Shaping a minibinder for a PRC-barrel domain

A surface that sets charged side chains beside exposed backbone and aromatic rings poses a mixed chemical problem: a binder must accommodate groups that prefer water while fitting against others that avoid it. Here that surface belongs to a PRC-barrel domain protein from Streptomycetaceae, and the binder is a helical protein of 63 residues. All structures and binding outcomes are computed predictions, and none has been measured.

The target sequence: MSEQRHDVDLWTYRDASGHRVGADLVGFHVEAEDGPIGKVDRMAEDFGPQYLVVDTAPWIFHHRVLLPAVTVREVDLERRTVRVDRSKEEIGAAPPLVRAEQHTDLDLRAELALYYGPFYGGRLP

The starting binder: SKEEALEMLRRIMRENPELSYDELHRKFRKEAKGYPFEDRYEAHREFARENSEAFLEALRRAQ

Modelled complex:
């Protein structure tokens, strides 16, 4: 019998983020802790794992990135800005979203969970 | 260079075993400002790969 782990749920917005169910964040600016990285291109469906697809500035990453909802520190409706608690290089080092339709790819999301999990799930070896 | 930035990440981890993964990276953000973004970015990619592999290996050994 395996112990039931209380993993941090990467795919749920934190209560403190100010996110509200049904809010449309497409087009919002996305700010990493060290500056802007792009705009929200797509949101997850209303049900299931929550995340944002961000269209980054072409010369920063040259691809879209997928940000699990847990990375969102704040949704600022007045400034139309999503602030995340990762840096540009930390976001850029995550598994890339090479094709837009990959956002539903379970293998990619598993890779992202392995990448982002340590930041939120405590210490790893 | 990427190699230098990666070694800095590894050194920070070795020298600060009490830091969480988040705290380790926040310390790296401050100490690595002298490296180009591309070097820091590539260092993060390799560091993350190293830690994912170590984590999976530890899980296999715990069985």

Each trial makes one replacement in the baseline, the best binder so far.

Q: Is it true that changing binder histidine 44 to isoleucine would leave binding unaffected?

A: No, predicted binding drops. His44, in helix 3, rests against target Glu89 and Glu90. The variant has no reliably modelled position on the target, so its contacts cannot explain the loss. Histidine stays.

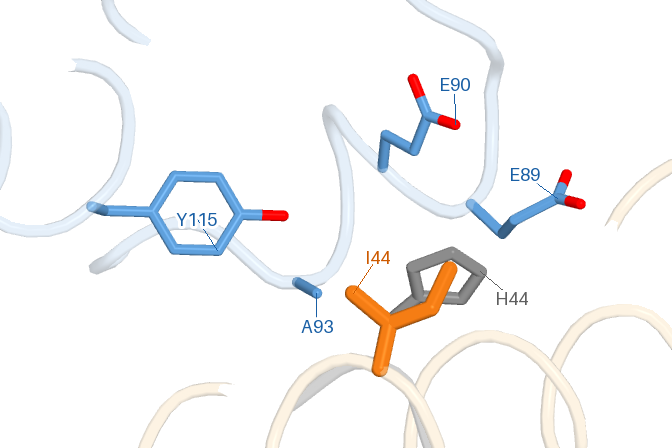
Histidine 44 (gray) to isoleucine (orange), overlaid on the baseline pose, with target Glu89, Glu90, Ala93 and Tyr115 in blue. Only one of the repeated predictions is pictured each time, with dashes for its possible hydrogen bonds; some don't hold up in repeat predictions, and the text doesn't count them.

Q: Does changing methionine 13 to lysine disrupt the binder's association with the target?

A: No, predicted association is about the same. Neither side chain keeps a steady hold on the target from this spot in helix 1, which may be why the added charge matters little. The baseline keeps methionine.

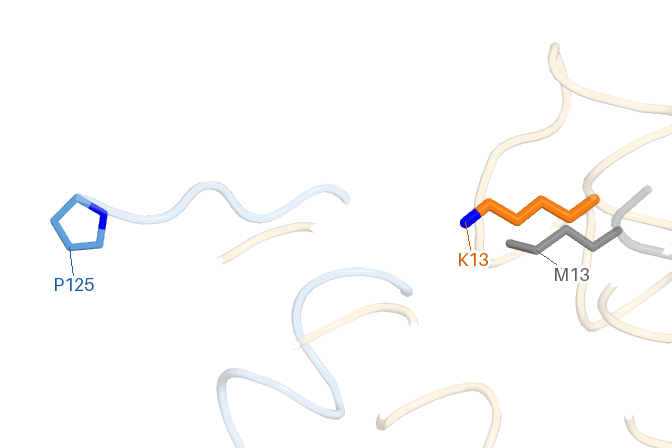
Methionine 13 to lysine, with target Pro125.

Q: Can the histidine 44 to tyrosine variant out-bind the baseline?

A: No, it is predicted to fall short and is set aside. The larger ring may fit poorly where histidine meets target Glu89 and Glu90, although no dependable pose is available to confirm this.

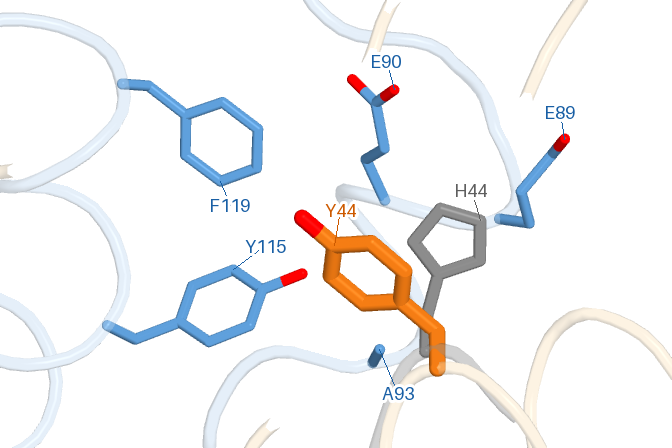
Histidine 44 to tyrosine, overlaid on the baseline pose, with target Glu89, Glu90, Ala93, Tyr115 and Phe119.

Q: Is it true that changing binder proline 17 to lysine would leave binding unaffected?

A: No, binding is expected to drop, so proline stays. Pro17 makes a backbone hydrogen bond to target Arg123, while the variant's placement is uncertain. Proline restricts backbone motion, so it may hold this binder loop in a useful shape.

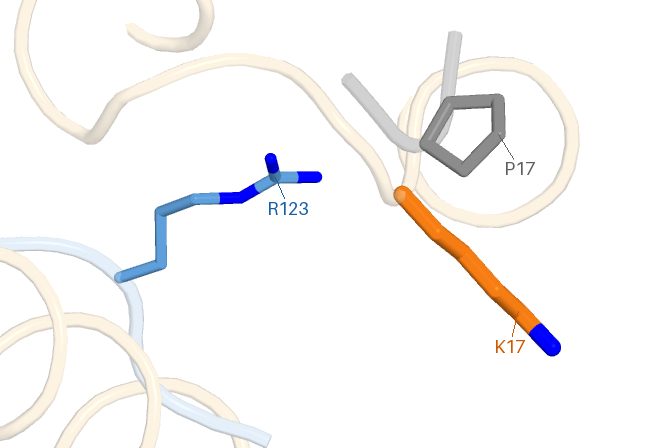
Proline 17 to lysine, overlaid on the baseline pose, with target Arg123.

Q: Does changing binder arginine 29 to lysine disrupt association?

A: Yes, modelled association weakens, and arginine stays. From helix 2, Arg29 forms salt bridges with target Glu33 and Glu90, hydrogen-bonds to the backbone of Asp85 and touches Ser87, despite the target's positive Arg86 nearby. Lysine keeps the charge but yields no trustworthy pose. Arginine's broad guanidinium group probably serves several partners in a way that a single amine cannot.

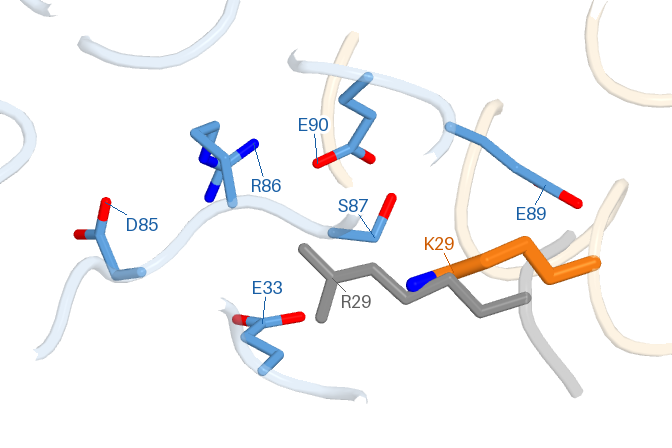
Arginine 29 to lysine, with target Glu33, Asp85, Arg86, Ser87 and Glu90.

Q: Can the arginine 26 to glutamate variant out-bind the baseline?

A: No, it falls short in the prediction. Binder Arg26, also in helix 2, sits near target Arg86, so a negative charge might look attractive. However, it also pairs with target Glu33 and donates a hydrogen bond to the backbone of target Asp85. Glutamate can do neither, which plausibly explains why the variant has no settled pose. Arginine stays.

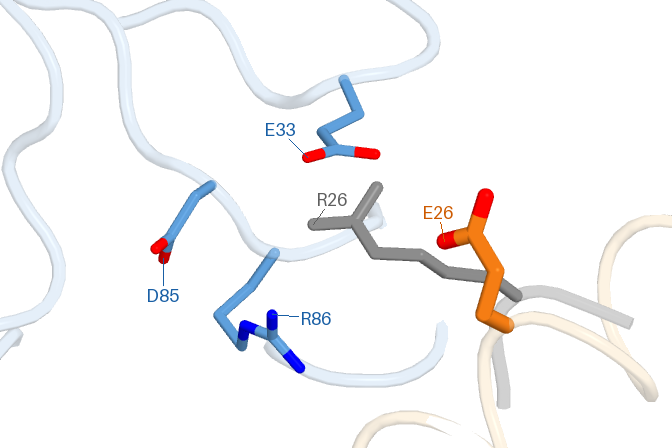
Arginine 26 to glutamate, with target Glu33, Asp85 and Arg86.

Q: Is it true that changing binder tyrosine 41 to valine would leave binding unaffected?

A: No, predicted binding rises, and Val41 enters the baseline. Tyrosine, in helix 3, lies against target Gly92 and Ala93. Valine keeps both contacts and adds target Glu89, while binder Arg45 gains a hydrogen bond to the Gly92 backbone. A compact side chain may let the helix settle more snugly against these small target residues.

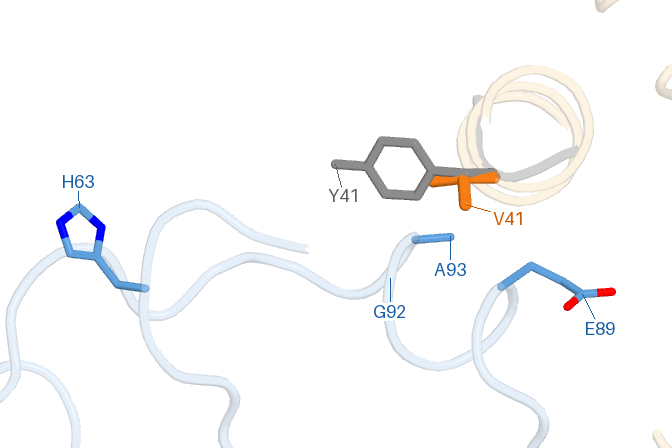
Tyrosine 41 to valine, with target His63, Glu89, Gly92 and Ala93.

Q: With Val41 in place, does changing binder methionine 13 to lysine disrupt association?

A: No, computed association is essentially unaffected. Neither residue makes a lasting target contact. Binder Phe55 now touches target Arg123, without evident benefit, and the replacement is not kept.

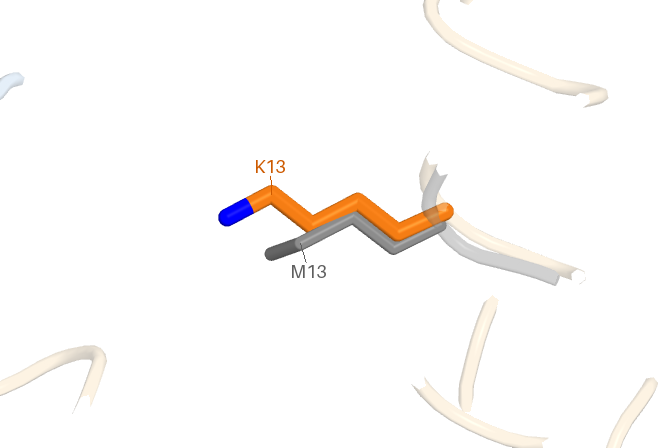
Methionine 13 to lysine, with no target residue close enough to draw.

Q: Can the histidine 25 to methionine variant out-bind the baseline?

A: No, its predicted binding is weaker, so histidine stays. In binder helix 2, His25 spans target Glu90 and Phe119, whereas methionine reaches only Phe119. A polar ring seems better suited to this border between acidic and aromatic surface. Other binder residues shift too: Arg29 loses its hydrogen bond to target Asp85, Phe28 meets target Glu89, and His44 trades Glu89 for target Ala93 and a hydrogen bond to Tyr115.

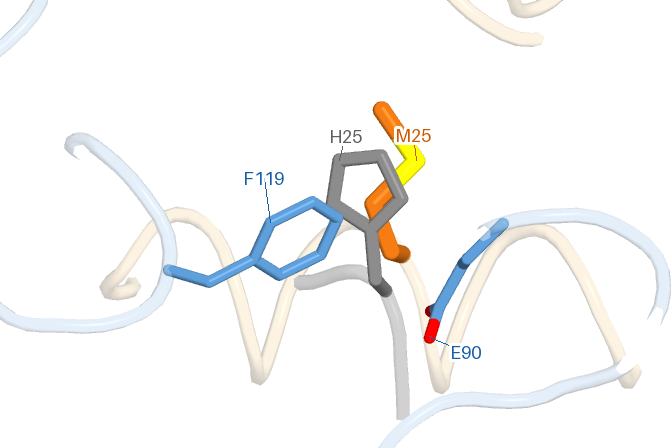
Histidine 25 to methionine, with target Glu90 and Phe119.

Q: Is it true that changing binder alanine 58 to isoleucine would leave binding unaffected?

A: Yes, predicted binding is essentially unchanged. Ala58, late in helix 3, touches target Pro125, while isoleucine finds no consistent partner. That contact appears to contribute little. The baseline keeps alanine.

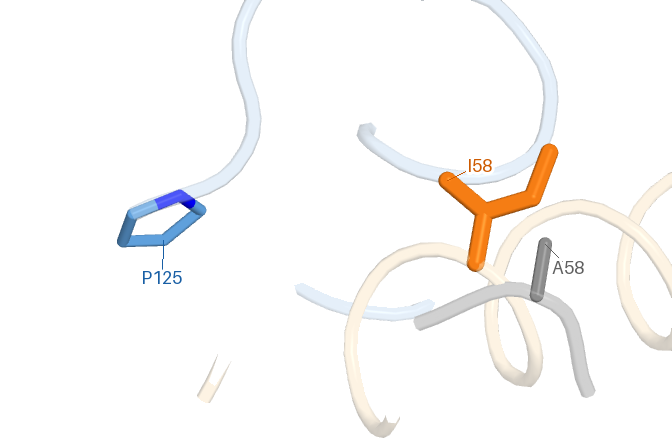
Alanine 58 to isoleucine, with target Pro125.

Q: Does changing binder alanine 48 to isoleucine disrupt association?

A: Yes, predicted association is severely disrupted, and alanine stays. Its methyl group in helix 3 sits against target Tyr115, and the isoleucine variant cannot be placed with confidence. There is probably too little room beside that ring for a larger, branched side chain.

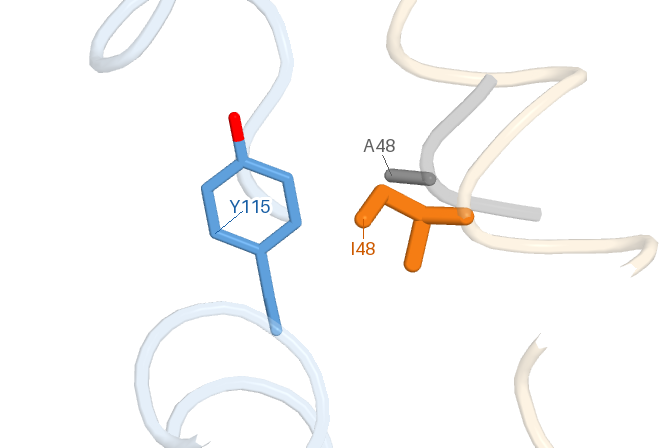
Alanine 48 to isoleucine, with target Tyr115.

Q: Can the phenylalanine 37 to isoleucine variant out-bind the baseline?

A: No, it is expected to fall short. In binder helix 3, Phe37 lies against target Ile60, Lys88 and Glu89, whereas isoleucine only grazes the last two. Binder His44 gains contact with target Ala93, apparently without making up the loss. The broad ring likely covers the carbon stems of those charged residues better, and it stays.

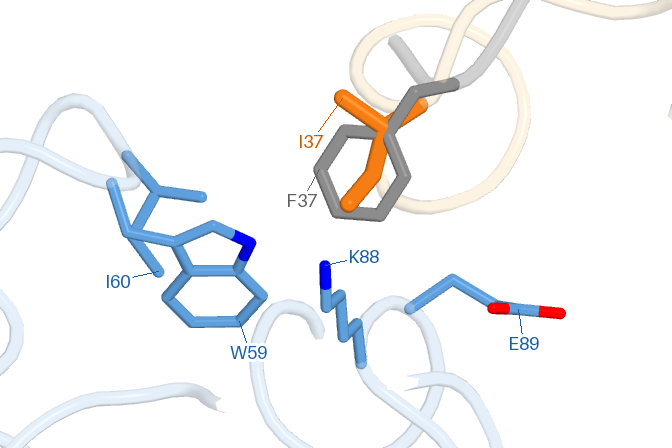
Phenylalanine 37 to isoleucine, with target Trp59, Ile60, Lys88 and Glu89.

Q: Is it true that changing histidine 44 to isoleucine in the present baseline would leave binding unaffected?

A: No, predicted binding rises, and Ile44 is carried forward. Histidine here touches only target Glu89, while isoleucine reaches Glu89, Glu90 and Ala93, although binder Arg29 loses its hydrogen bond to target Asp85. This same replacement hurts the starting binder, which differs only at position 41. The two positions are about one helical turn apart, so the smaller Val41 may allow isoleucine to seat properly.

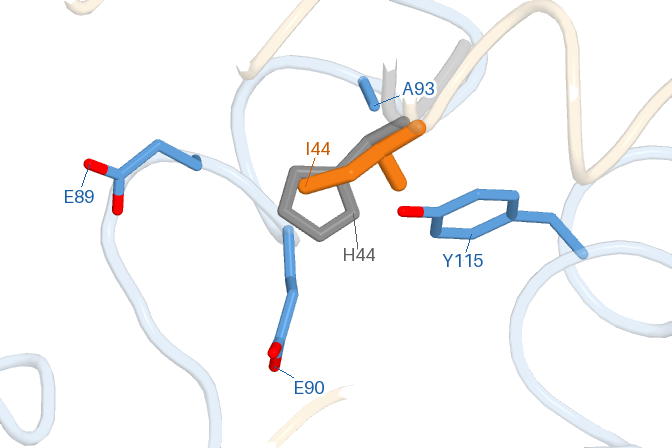
Histidine 44 to isoleucine, with target Glu89, Glu90, Ala93 and Tyr115.

Q: Does changing binder tyrosine 21 to leucine disrupt association?

A: Yes, modelled association weakens sharply, so tyrosine stays. Both side chains reach target Pro118 and Phe119 from helix 2. Around target Glu90, binder Ile44 loses contact, binder Asp22 brings a like charge close, and binder His25 gains a hydrogen bond. These shifts do not clearly explain so large a loss, but a flat ring may fit against proline and phenylalanine better than leucine does.

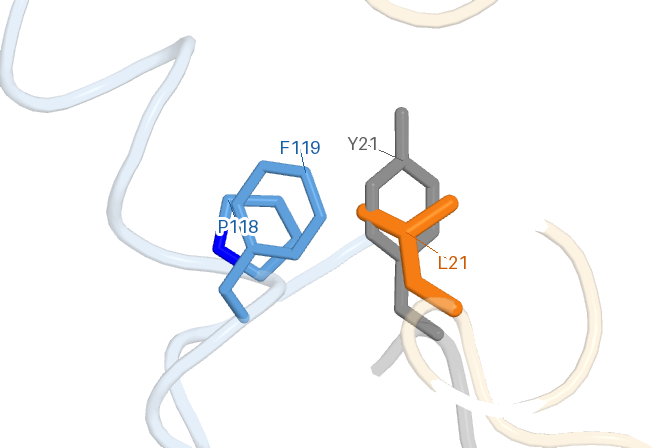
Tyrosine 21 to leucine, with target Pro118 and Phe119.

Q: Can the phenylalanine 37 to methionine variant out-bind the baseline?

A: No, its computed binding falls short. Methionine keeps target Lys88 and Glu89 but exchanges Phe61, which the ring touches in this baseline, for Trp59. Binder Phe55 also meets target Leu114. With isoleucine and methionine both ranking lower, hydrophobicity alone seems insufficient here, and phenylalanine stays.

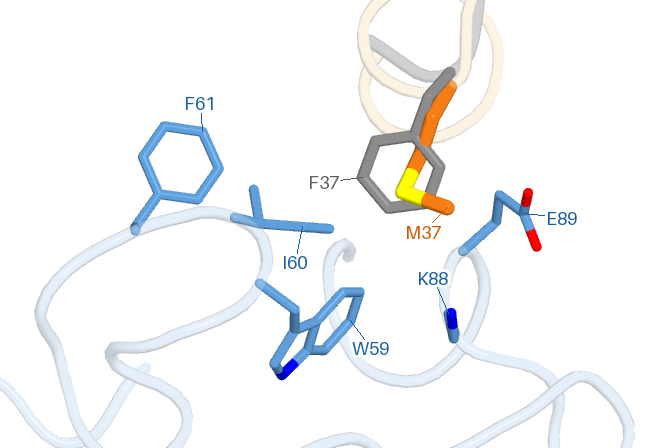
Phenylalanine 37 to methionine, with target Trp59, Ile60, Phe61, Lys88 and Glu89.

Q: Is it true that changing binder tyrosine 21 to glutamate would leave binding unaffected?

A: No, predicted binding drops steeply, and tyrosine stays. Its contacts with target Pro118 and Phe119 give way to an uncertain pose. Burying a carboxylate against those nonpolar rings would probably be costly.

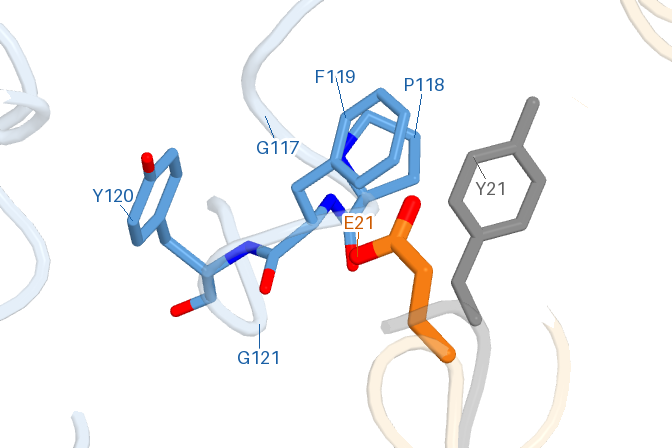
Tyrosine 21 to glutamate, overlaid on the baseline pose, with target Gly117 through Gly121.

Q: With Val41 and Ile44 in place, does changing binder methionine 13 to lysine disrupt association?

A: No, association is predicted to improve, and Lys13 joins the baseline. Methionine has no steady partner, but lysine lies against target Leu124, presumably through its carbon chain. Because this replacement is neutral in both binders carrying His44, Ile44 may adjust the fit enough to bring Leu124 within reach.

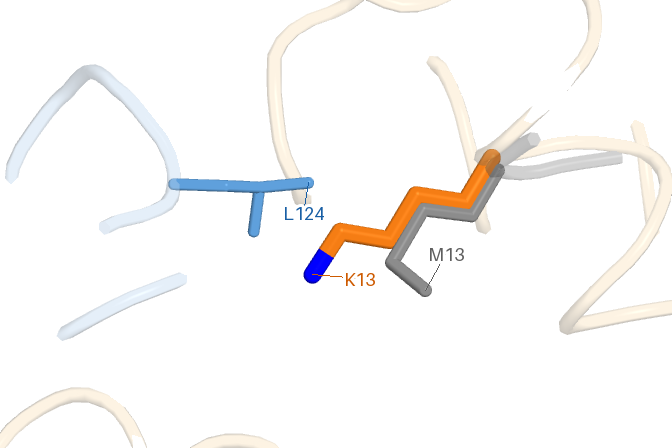
Methionine 13 to lysine, with target Leu124.

The best design combines tyrosine 41 to valine, histidine 44 to isoleucine and methionine 13 to lysine. Its interface is confidently modelled, and its predicted binding ranks far above that of the start.

Its sequence: SKEEALEMLRRIKRENPELSYDELHRKFRKEAKGYPFEDRVEAIREFARENSEAFLEALRRAQ

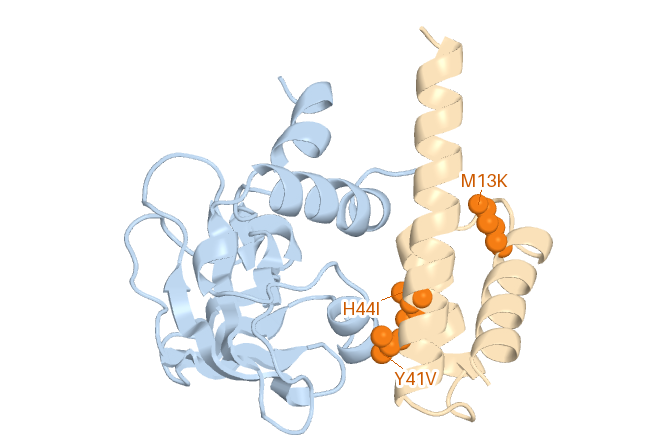
The final complex, with the target pale blue, the binder pale orange and the replaced side chains Lys13, Val41 and Ile44 as orange spheres.

On binder helix 2, the predictions favor Arg26 and Arg29 facing target Glu33 and the Asp85 backbone, His25 between target Glu90 and Phe119, and aromatic Tyr21 against target Pro118 and Phe119. Binder Asp22 and Arg40 add salt bridges to target Arg86 and Glu89 respectively, though no trial tests them.

On helix 3, they favor an aromatic ring at 37, compact valine at 41 with isoleucine at 44 against target Glu89 and Ala93, and a small residue at 48 beside target Tyr115. Context matters: in these trials binder Ile44 helps only alongside Val41, and Lys13 only alongside both. The predictions argue most strongly against bulk at 48 or losing the ring at 21, and also against lysine for Arg29 or Pro17, a charge reversal at 26, and nonaromatic replacements at 25 or 37.